Client: The target is a histidine kinase from Deinococcus, possibly just one domain of it.

Target sequence: MTFDTLDLRWESWEGEEDTVLVLVNGTPLVELVRRWEDVAAQATGERSLAGSYAGLPARFAAEIQTAWLGGSGGRVTLLGCECGEPGCWPLLARIEMDEQAVRWLDFQQPYREEKEADPLNPQRPPTPYWSYEGFGPFVFERAAYTQAVRSLGRASTDS

Starting minibinder: RRSVRSVELKLEDGDVEYYRLEFDDGRTVDFRIRYDDDGRVIEVRLYDFPYQREFAEFFREFRRLLRR

Predicted structure:
Amino acid sequence: MTFDTLDLRWESWEGEEDTVLVLVNGTPLVELVRRWEDVAAQATGERSLAGSYAGLPARFAAEIQTAWLGGSGGRVTLLGCECGEPGCWPLLARIEMDEQAVRWLDFQQPYREEKEADPLNPQRPPTPYWSYEGFGPFVFERAAYTQAVRSLGRASTDS
Amino acid sequence: RRSVRSVELKLEDGDVEYYRLEFDDGRTVDFRIRYDDDGRVIEVRLYDFPYQREFAEFFREFRRLLRR
């Protein structure tokens, strides 16, 4: 089996909190998902929304250690909004683990799949749907994945 | 480029606040903020995203006013 590579590091911003840079096979995850979303976003007249993510901010470092290593039944946030609040525009994925591999799969932009009504305007038309079928899965070697995620905790103290 | 005309708290429900942001062209963005027990923002959710980058610019400043 051929594994994808994961590199994680803190990325600094002028006047802003550090955010996680996520590299899959040497390419930023933000760029990979931007390329994927660009087709759907253009078809729905929403091209400016494609790839509008940032890495999770440093204040979520402990949550990353728990959520990205824990293998939950639900989806986990991998990228957040450019505004600095991840829940504003999140990219979600399911993380599945076995003895040899960690998989990122079932990617979702919930505001382009979720049908939650706006409490302030319940008659708002449904948002367009964006499919992530075929985006990923990304499959990482178990030990390398664990080391990459744990390195975020160590790297923050070396600054 | 749209300028912000107003932001208004429309509804509170426990640790969740619901806001309406209005731009000077009359377009609106509804969003909610959830706080933890210490008053820190732990979630922001938008219900209309045609102005995602403009919202991000607005919110970077707005969140500084929400310190708790």
């Amino acid at each position: 089996m051929t594994f994808d590579t994961l590199d994680l590091r803190w990325e600094s911003w002028e006047g802003e909190e550090d955010t996680v840079l996520v590299l899959v096979n040497g390419t930023p995850l933000v760029e990979l998902v931007r390329r994927w979303e660009d087709v759907a976003a253009q078809a729905t007249g929403e091209r400016s929304l494609a790839g509008s993510y940032a890495g999770l901010p440093a204040r979520f470092a402990a949550e990353i250690q728990t959520a990205w290593l824990g293998g939950s039944g639900g989806r986990v946030t991998l990228l957040g909004c450019e505004c600095g609040e991840p829940g504003c525009w999140p990219l979600l994925a399911r993380i599945e683990m076995d003895e040899q591999a960690v998989r990122w799969l079932d990617f979702q932009q919930p505001y382009r799949e979720e049908k939650e009504a706006d409490p302030l305007n319940p008659q708002r038309p449904p948002t367009p749907y964006w499919s992530y079928e075929g985006f990923g899965p990304f499959v990482f070697e178990r030990a390398a994945y664990t080391q990459a995620v744990r390195s975020l905790g160590r790297a923050s103290t070396d600054s | 480029r749209r300028s912000v005309r107003s932001v208004e708290l429309k509804l509170e429900d426990g640790d969740v606040e619901y806001y309406r942001l209005e731009f000077d062209d009359g377009r609106t963005v509804d969003f909610r903020i959830r706080y933890d027990d210490d008053g820190r923002v732990i979630e922001v959710r938008l219900y209309d995203f045609p102005y995602q980058r403009e919202f991000a610019e607005f919110f970077r400043e707005f969140r500084r006013l929400l310190r708790r």

Consultant: The structures and binding effects here, however plausible, are all computed rather than measured.

Client: The first variant puts p.Leu11Arg and p.Ala56Gln into the binder. What happens?

Consultant: Binder Leu11, on the first strand, grazes target Leu120, and Ala56, on the helix, rests against target Cys83. Computed binding is essentially unchanged, so the starting design remains the running best. Arg11 skims target Pro119 and Leu120, while Gln56 adds target Cys81. Either both substitutions matter little or their effects cancel.

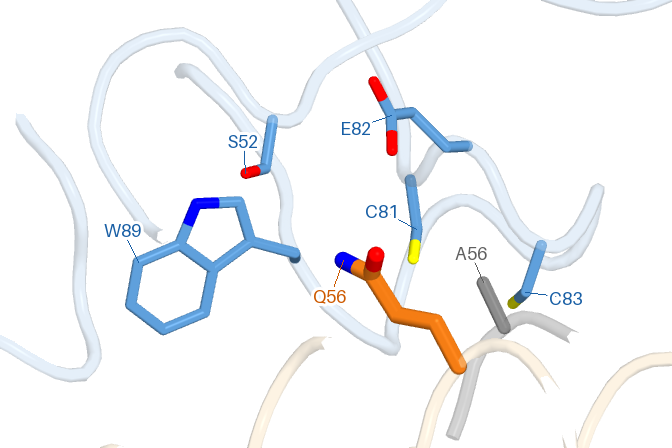
Binder p.Ala56Gln near target Cys81, Glu82 and Cys83, with the old side chain gray, the new one orange and target residues blue. Dashes in these pictures mark polar contacts in a single prediction; the discussion ignores those that don't recur across predictions.

Client: What about p.Arg32Ile?

Consultant: Arg32, on the binder's third strand, forms a salt bridge with target Glu116. The substitution is predicted to impair binding, and the variant cannot be placed reliably on the target. Isoleucine has no charge, so losing that bridge is the likely cause.

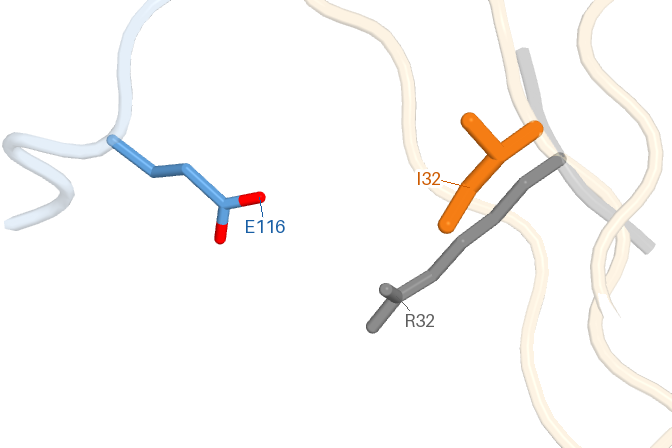
Binder p.Arg32Ile with target Glu116.

Client: And p.Phe49Pro together with p.Gln52Arg?

Consultant: Phe49, in a binder loop, lies against target Trp89 and Tyr111; Gln52, on the helix, meets target Leu49 and Trp89. The calculation has no real preference, and the running best stands. Pro49 only brushes target Leu49, but Arg52 retains the glutamine's partners and hydrogen-bonds to the backbone of target Ser52, perhaps offsetting the lost ring.

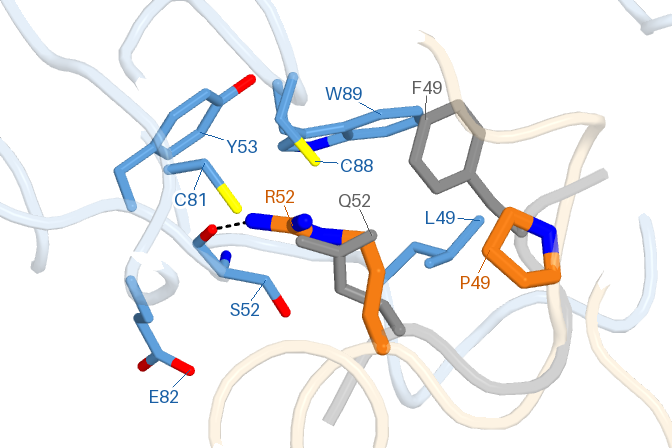
Binder p.Gln52Arg and p.Phe49Pro near target Leu49, Ser52 and Trp89.

Client: How do p.Arg32Glu, p.Asp48Ser and p.Phe55Leu fare?

Consultant: Binder Arg32 pairs with target Glu116, loop residue Asp48 touches target Arg124, and helix residue Phe55 covers target Cys88. This variant is strongly disfavored by the calculation, with no dependable binding arrangement. Glu32 would probably repel target Glu116, consistent with the isoleucine result, though the other two substitutions may contribute.

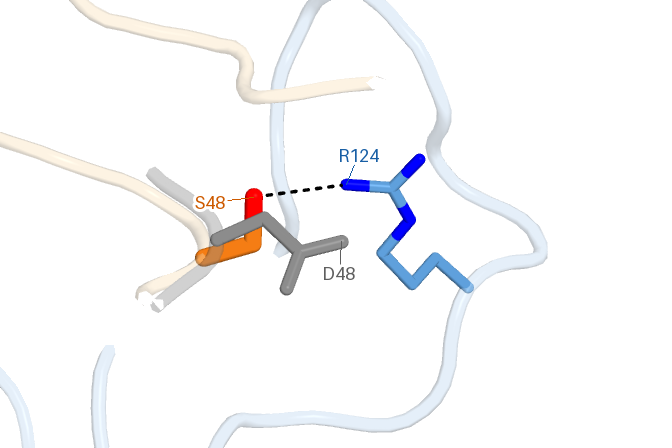
Binder p.Asp48Ser with target Arg124.

Client: Next come p.Val29Asp, p.Val41Ile and p.Leu65Gln.

Consultant: Binder Val41, in a loop, contacts target Glu85. Neither Val29 on the third strand nor Leu65 on the helix holds a lasting contact. The combination is predicted to improve binding and becomes the running best.

Asp29 forms a salt bridge with target Arg124, Ile41 stays against Glu85, and Gln65 remains out of contact. Binder Val44 gains a backbone hydrogen bond with target Gly87, although Tyr47 gives up several interactions. The new charge pair may help, but no substitution can be credited individually.

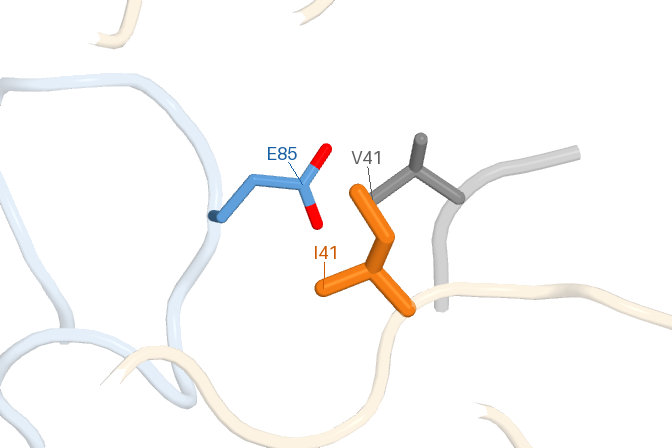
Binder p.Val41Ile with target Glu85.

Client: Does p.Lys10Glu make a difference?

Consultant: Lys10, on the binder's first strand, leans on target Leu120. Computed binding holds about level, and the lysine stays. Glu10 touches the same leucine, suggesting that this contact uses the side chain's carbon stem and cares little about its charge.

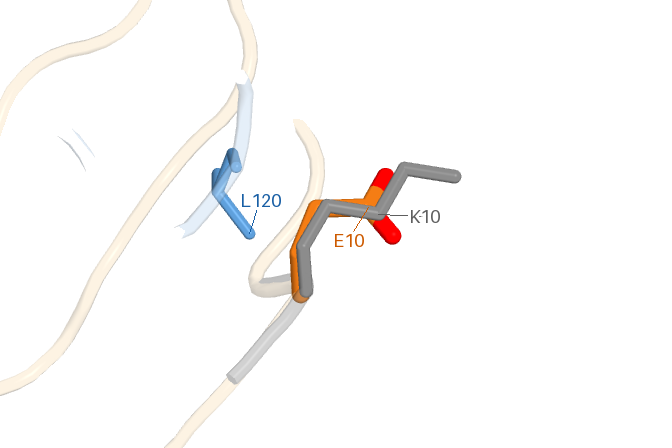
Binder p.Lys10Glu with target Leu120.

Client: What about p.Val16Ile, p.Leu46Asn and p.Phe49Pro?

Consultant: In the running best, binder strand residues Val16 and Leu46 make no persistent contact, and Phe49 now sits against target Arg112. The variant is far inferior by the score. Ile16 grazes target Leu120, Asn46 meets Cys88 and Pro49 meets Trp89, but binder Lys10, Leu11 and Tyr18 lose contacts with target Pro119 and Leu120. Pro49 is tolerated in its earlier pairing, so one suspect is polar Asn46 unsettling the binder's core.

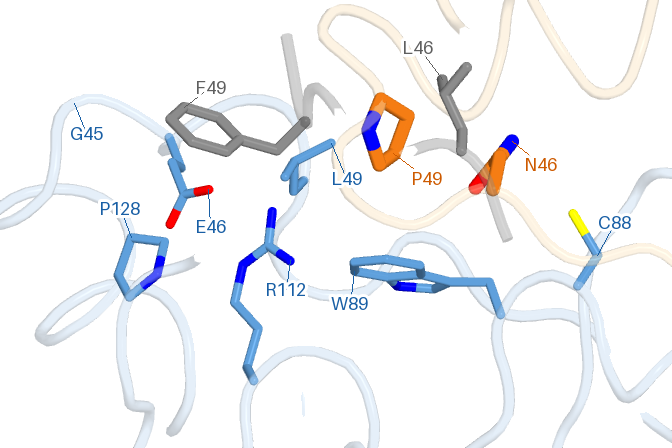
Binder p.Phe49Pro and p.Leu46Asn near target Cys88, Trp89 and Arg112.

Client: And p.Arg60Glu on its own?

Consultant: Arg60, on the binder's helix, hydrogen-bonds to the backbone of target Glu82. Computed binding goes down sharply, and the variant's position on the target is uncertain. Glutamate cannot donate that bond and brings negative charge to an acidic loop, which probably explains the drop.

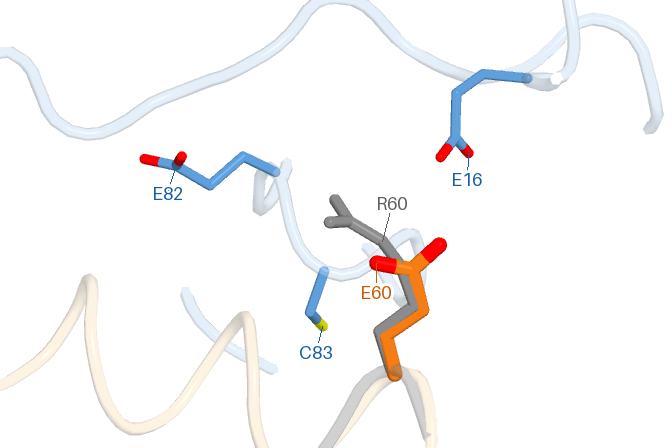
Binder p.Arg60Glu, laid onto the running best's pose, with target Glu16, Glu82 and Cys83.

Client: How does p.Asp30Leu do with p.Arg45Lys?

Consultant: Asp30, on the binder's third strand, touches target Leu120 and bridges to Arg124, despite lying against the similarly charged Asp118. Arg45, on the fourth strand, contacts target Tyr111 and hydrogen-bonds to Thr127. The pair is predicted to impair binding severely.

Leu30 retains only target Leu120, while Lys45 keeps Tyr111 and trades Thr127 for a salt bridge with Glu116. Binder Arg20 also loses its hydrogen bond to the target Leu120 backbone. The lost polar interactions seem to outweigh any relief from repulsion.

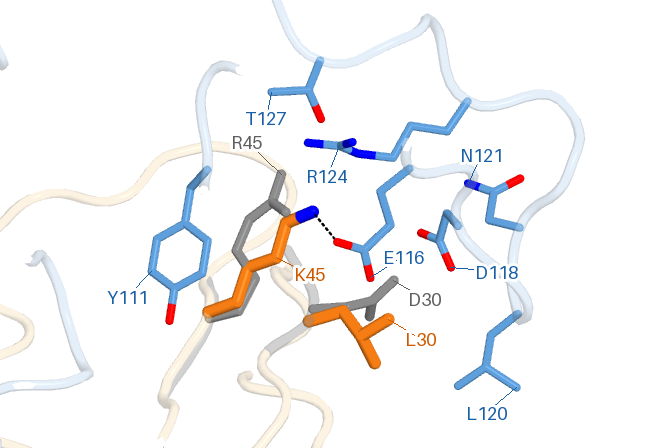
Binder p.Asp30Leu and p.Arg45Lys near target Tyr111, Glu116, Asp118, Leu120 and Arg124.

Client: What do p.Ile42Leu and p.Phe49Thr do?

Consultant: Ile42, on the binder's fourth strand, just reaches target Gly87, and Phe49 lies against target Arg112. This variant is favored by the calculation and takes over as the running best. Leu42 still only skims Gly87, and Thr49 lightly touches target Leu49 and Arg112. The gains appear nearby: binder Val44 hydrogen-bonds through its backbone to target Tyr111, and Tyr47 bonds to target Glu116. Either substitution might let this strand and loop settle more closely.

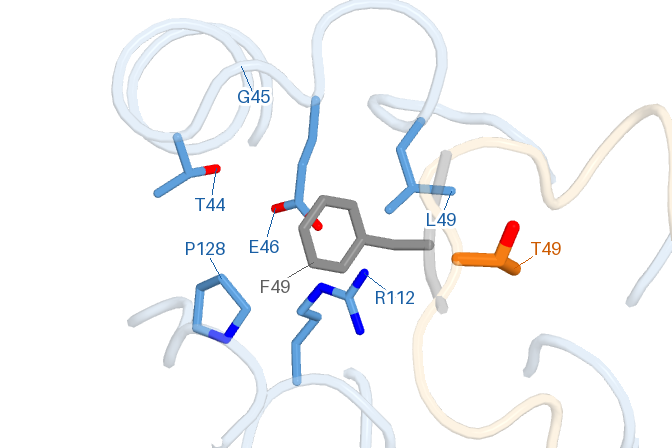
Binder p.Phe49Thr near target Leu49, Arg112 and Pro128.

Client: Now consider p.Asp30Ile and p.Arg53Glu.

Consultant: Binder Asp30 contacts target Asp118, Leu120 and Arg124, while helix residue Arg53 brushes target Ser52 and Glu82. Computed binding falls steeply. Ile30 keeps only Leu120, Glu53 sits near the like charge of Glu82, and binder Arg20 again loses its hydrogen bond. Both variants with a hydrophobic residue at 30 forfeit the bridge to target Arg124, which suggests aspartate matters, though neither isolates it.

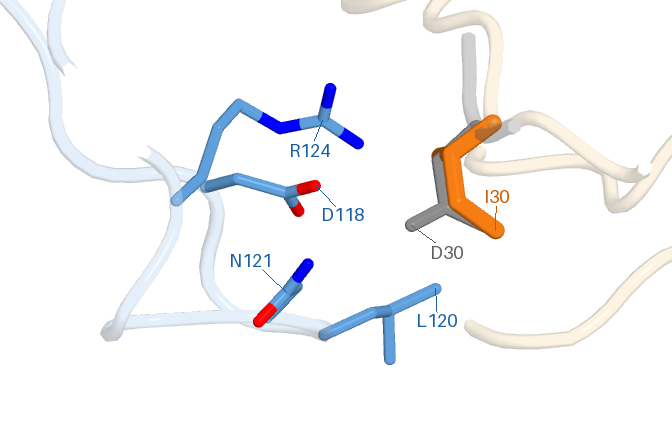
Binder p.Asp30Ile near target Asp118, Leu120 and Arg124.

Client: What about p.Lys10Arg, p.Phe59Leu and p.Arg63His?

Consultant: Binder Lys10 touches target Leu120. On the helix, Phe59 covers target Cys83 and Glu85. Arg63, although near target Arg59, bonds to the Cys83 and Gly84 backbones and forms a salt bridge with Glu85. The calculation heavily disfavors this variant.

Arg10 keeps its leucine contact, but Leu59 loses touch with the target and His63 scarcely reaches Glu85. Binder Ile41 and Val44 lose contacts too. The shorter helix side chains probably cannot hold the target's cysteine-rich loop.

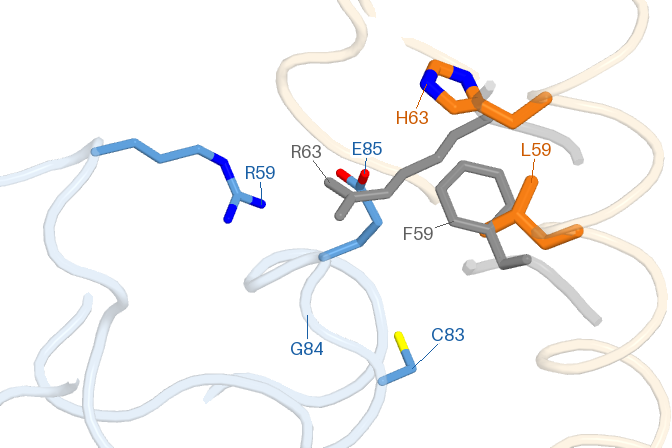
Binder p.Arg63His and p.Phe59Leu near target Arg59, Cys83, Gly84 and Glu85.

Client: And p.Ala56Gln by itself?

Consultant: Binder Ala56 currently rests against target Glu82 and Cys83. The variant is superior by the score and becomes the running best. Gln56 reaches target Cys81 instead, while binder Asp48 gains a salt bridge with target Arg124, Tyr47 meets Pro119 and Thr49 meets Thr127. The longer side chain may seat the binder better. Its earlier neutral showing could reflect the accompanying Arg11 or the different background.

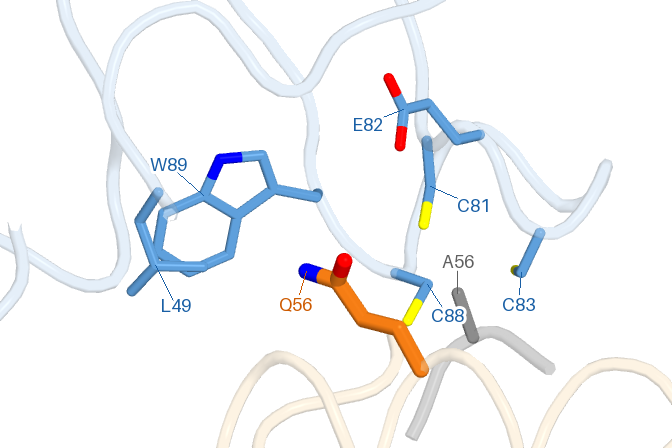
Binder p.Ala56Gln near target Cys81, Glu82, Cys83 and Trp89.

Client: How about p.Glu17Asp?

Consultant: Glu17, on the binder's second strand, has no lasting target contact. The substitution is predicted to impair binding greatly. Asp17 makes no contact either, yet binder Lys10, Tyr18 and Arg20 lose interactions with target Pro119 and Leu120. Aspartate generally suits strands less well than glutamate, so the sheet may be distorted.

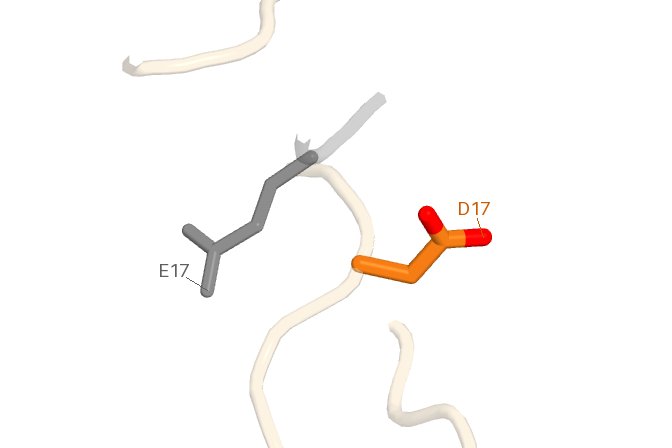
Binder p.Glu17Asp, with no target residue near enough to draw.

Client: What comes of p.Lys10Val, p.Arg45Lys and p.Arg53Tyr?

Consultant: Binder Lys10 meets target Leu120. Arg45 now contacts target Tyr111, bridges to Glu116, and hydrogen-bonds to Thr127 and the Glu114 backbone. Arg53 touches target Ser48 and Leu49, bonds to Ser52 and bridges to Glu82. Computed binding goes down.

Val10 preserves its contact, but Lys45 keeps only Tyr111 and Glu116, and Tyr53 merely grazes Ser48 and Leu49. Arginine can bond to several partners at once, so losing either or both arginines is a plausible cause.

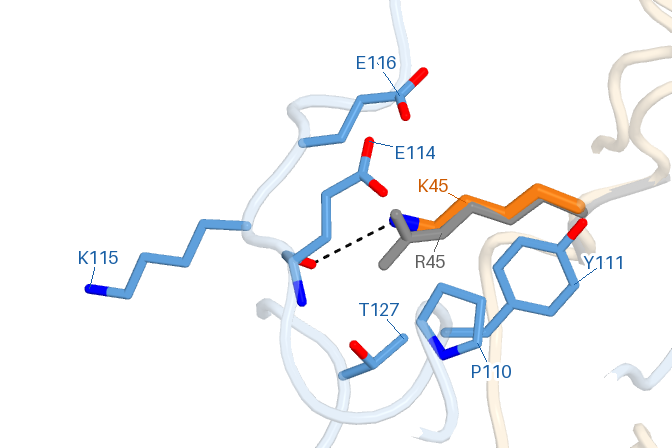
Binder p.Arg45Lys near target Tyr111, Glu114, Glu116 and Thr127.

Client: And p.Glu54Asp?

Consultant: Glu54, on the binder's helix, does not steadily engage the target. The variant is comparable by the score, so the running best stands. Asp54 also stays clear, presumably preserving the charge at a spot where length matters little.

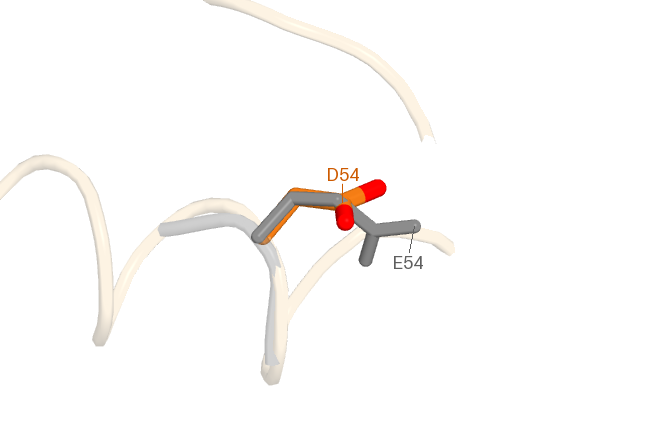
Binder p.Glu54Asp, with no target residue within drawing range.

Client: What does p.Asp29Ser do?

Consultant: Binder Asp29 forms a salt bridge with target Arg124. Computed binding hardly moves, and the aspartate is retained. Ser29 only brushes Arg124, so this bridge looks dispensable, perhaps because binder Asp30 and Asp48 also pair with that arginine. That cautions against crediting it for the earlier gain.

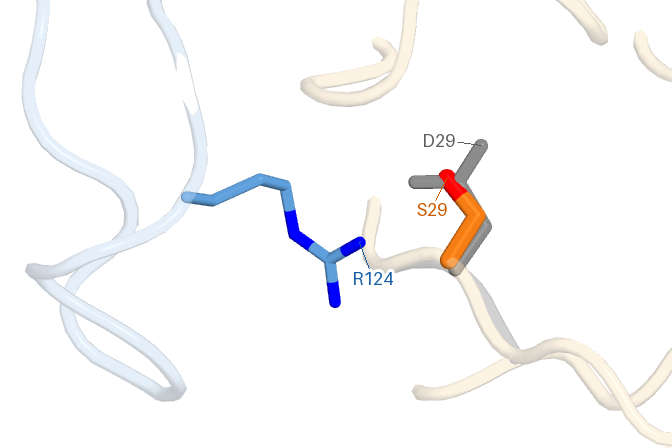
Binder p.Asp29Ser with target Arg124.

Client: How do p.Val7Ala and p.Thr28Glu compare?

Consultant: Val7, on the binder's first strand, makes no regular contact, and Thr28, on the third, skims target Arg124. The pair is inferior by the score. Neither new residue engages the target, while binder Arg45 loses its bond to the target Glu114 backbone and Tyr47 leaves target Pro119. Removing two strand-friendly, branched residues might loosen the sheet, but the contacts do not establish a cause.

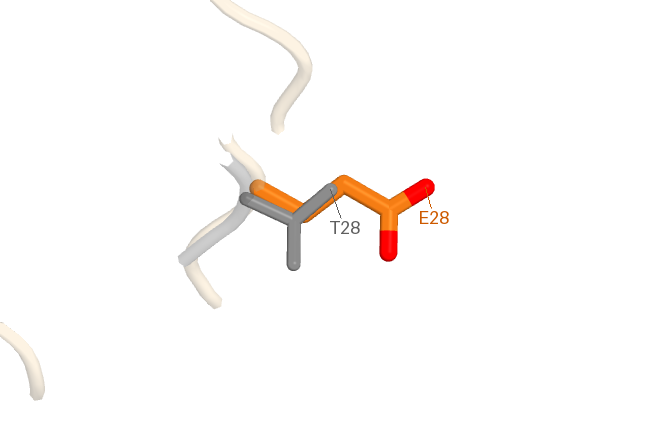
Binder p.Thr28Glu, with no target residue close enough to show.

Client: Which design comes out best overall?

Consultant: The one carrying p.Val29Asp, p.Val41Ile, p.Ile42Leu, p.Phe49Thr, p.Ala56Gln and p.Leu65Gln. It is predicted to bind far better than the starting design, with a confidently modelled interface.

Its sequence is: RRSVRSVELKLEDGDVEYYRLEFDDGRTDDFRIRYDDDGRILEVRLYDTPYQREFQEFFREFRRQLRR

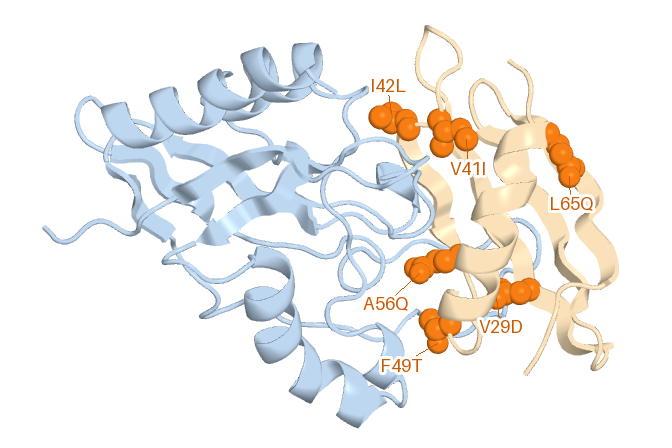
The final complex, with the target pale blue, the binder pale orange and side chains that differ from the start as orange spheres.

Client: So what does this target want from a binder?

Consultant: The predictions favor positive side chains facing its acidic loops. Single substitutions support binder Arg32 against target Glu116 and Arg60 beside target Glu82. Combined substitutions suggest keeping Arg45, Arg53 and Arg63 for their multiple bonds, Phe59 against target Glu85, and Asp30 against target Arg124.

Glutamine is favored over alanine at binder position 56, beside target Cys81. In the model, binder Val44 pairs its backbone with target Gly87, Phe55 covers target Cys88, and Tyr18, Arg20 and Tyr47 hold the target stretch from Glu116 to Leu120. Binder positions 10, 29 and 54 tolerate the single substitutions tried, and 49 need not be aromatic.

The calculations argue against acids replacing the interface arginines, hydrophobic residues at binder position 30, and shortening 59 and 63 together. They also favor preserving the strands, since even a residue away from the target, such as binder Glu17, can matter greatly to predicted binding.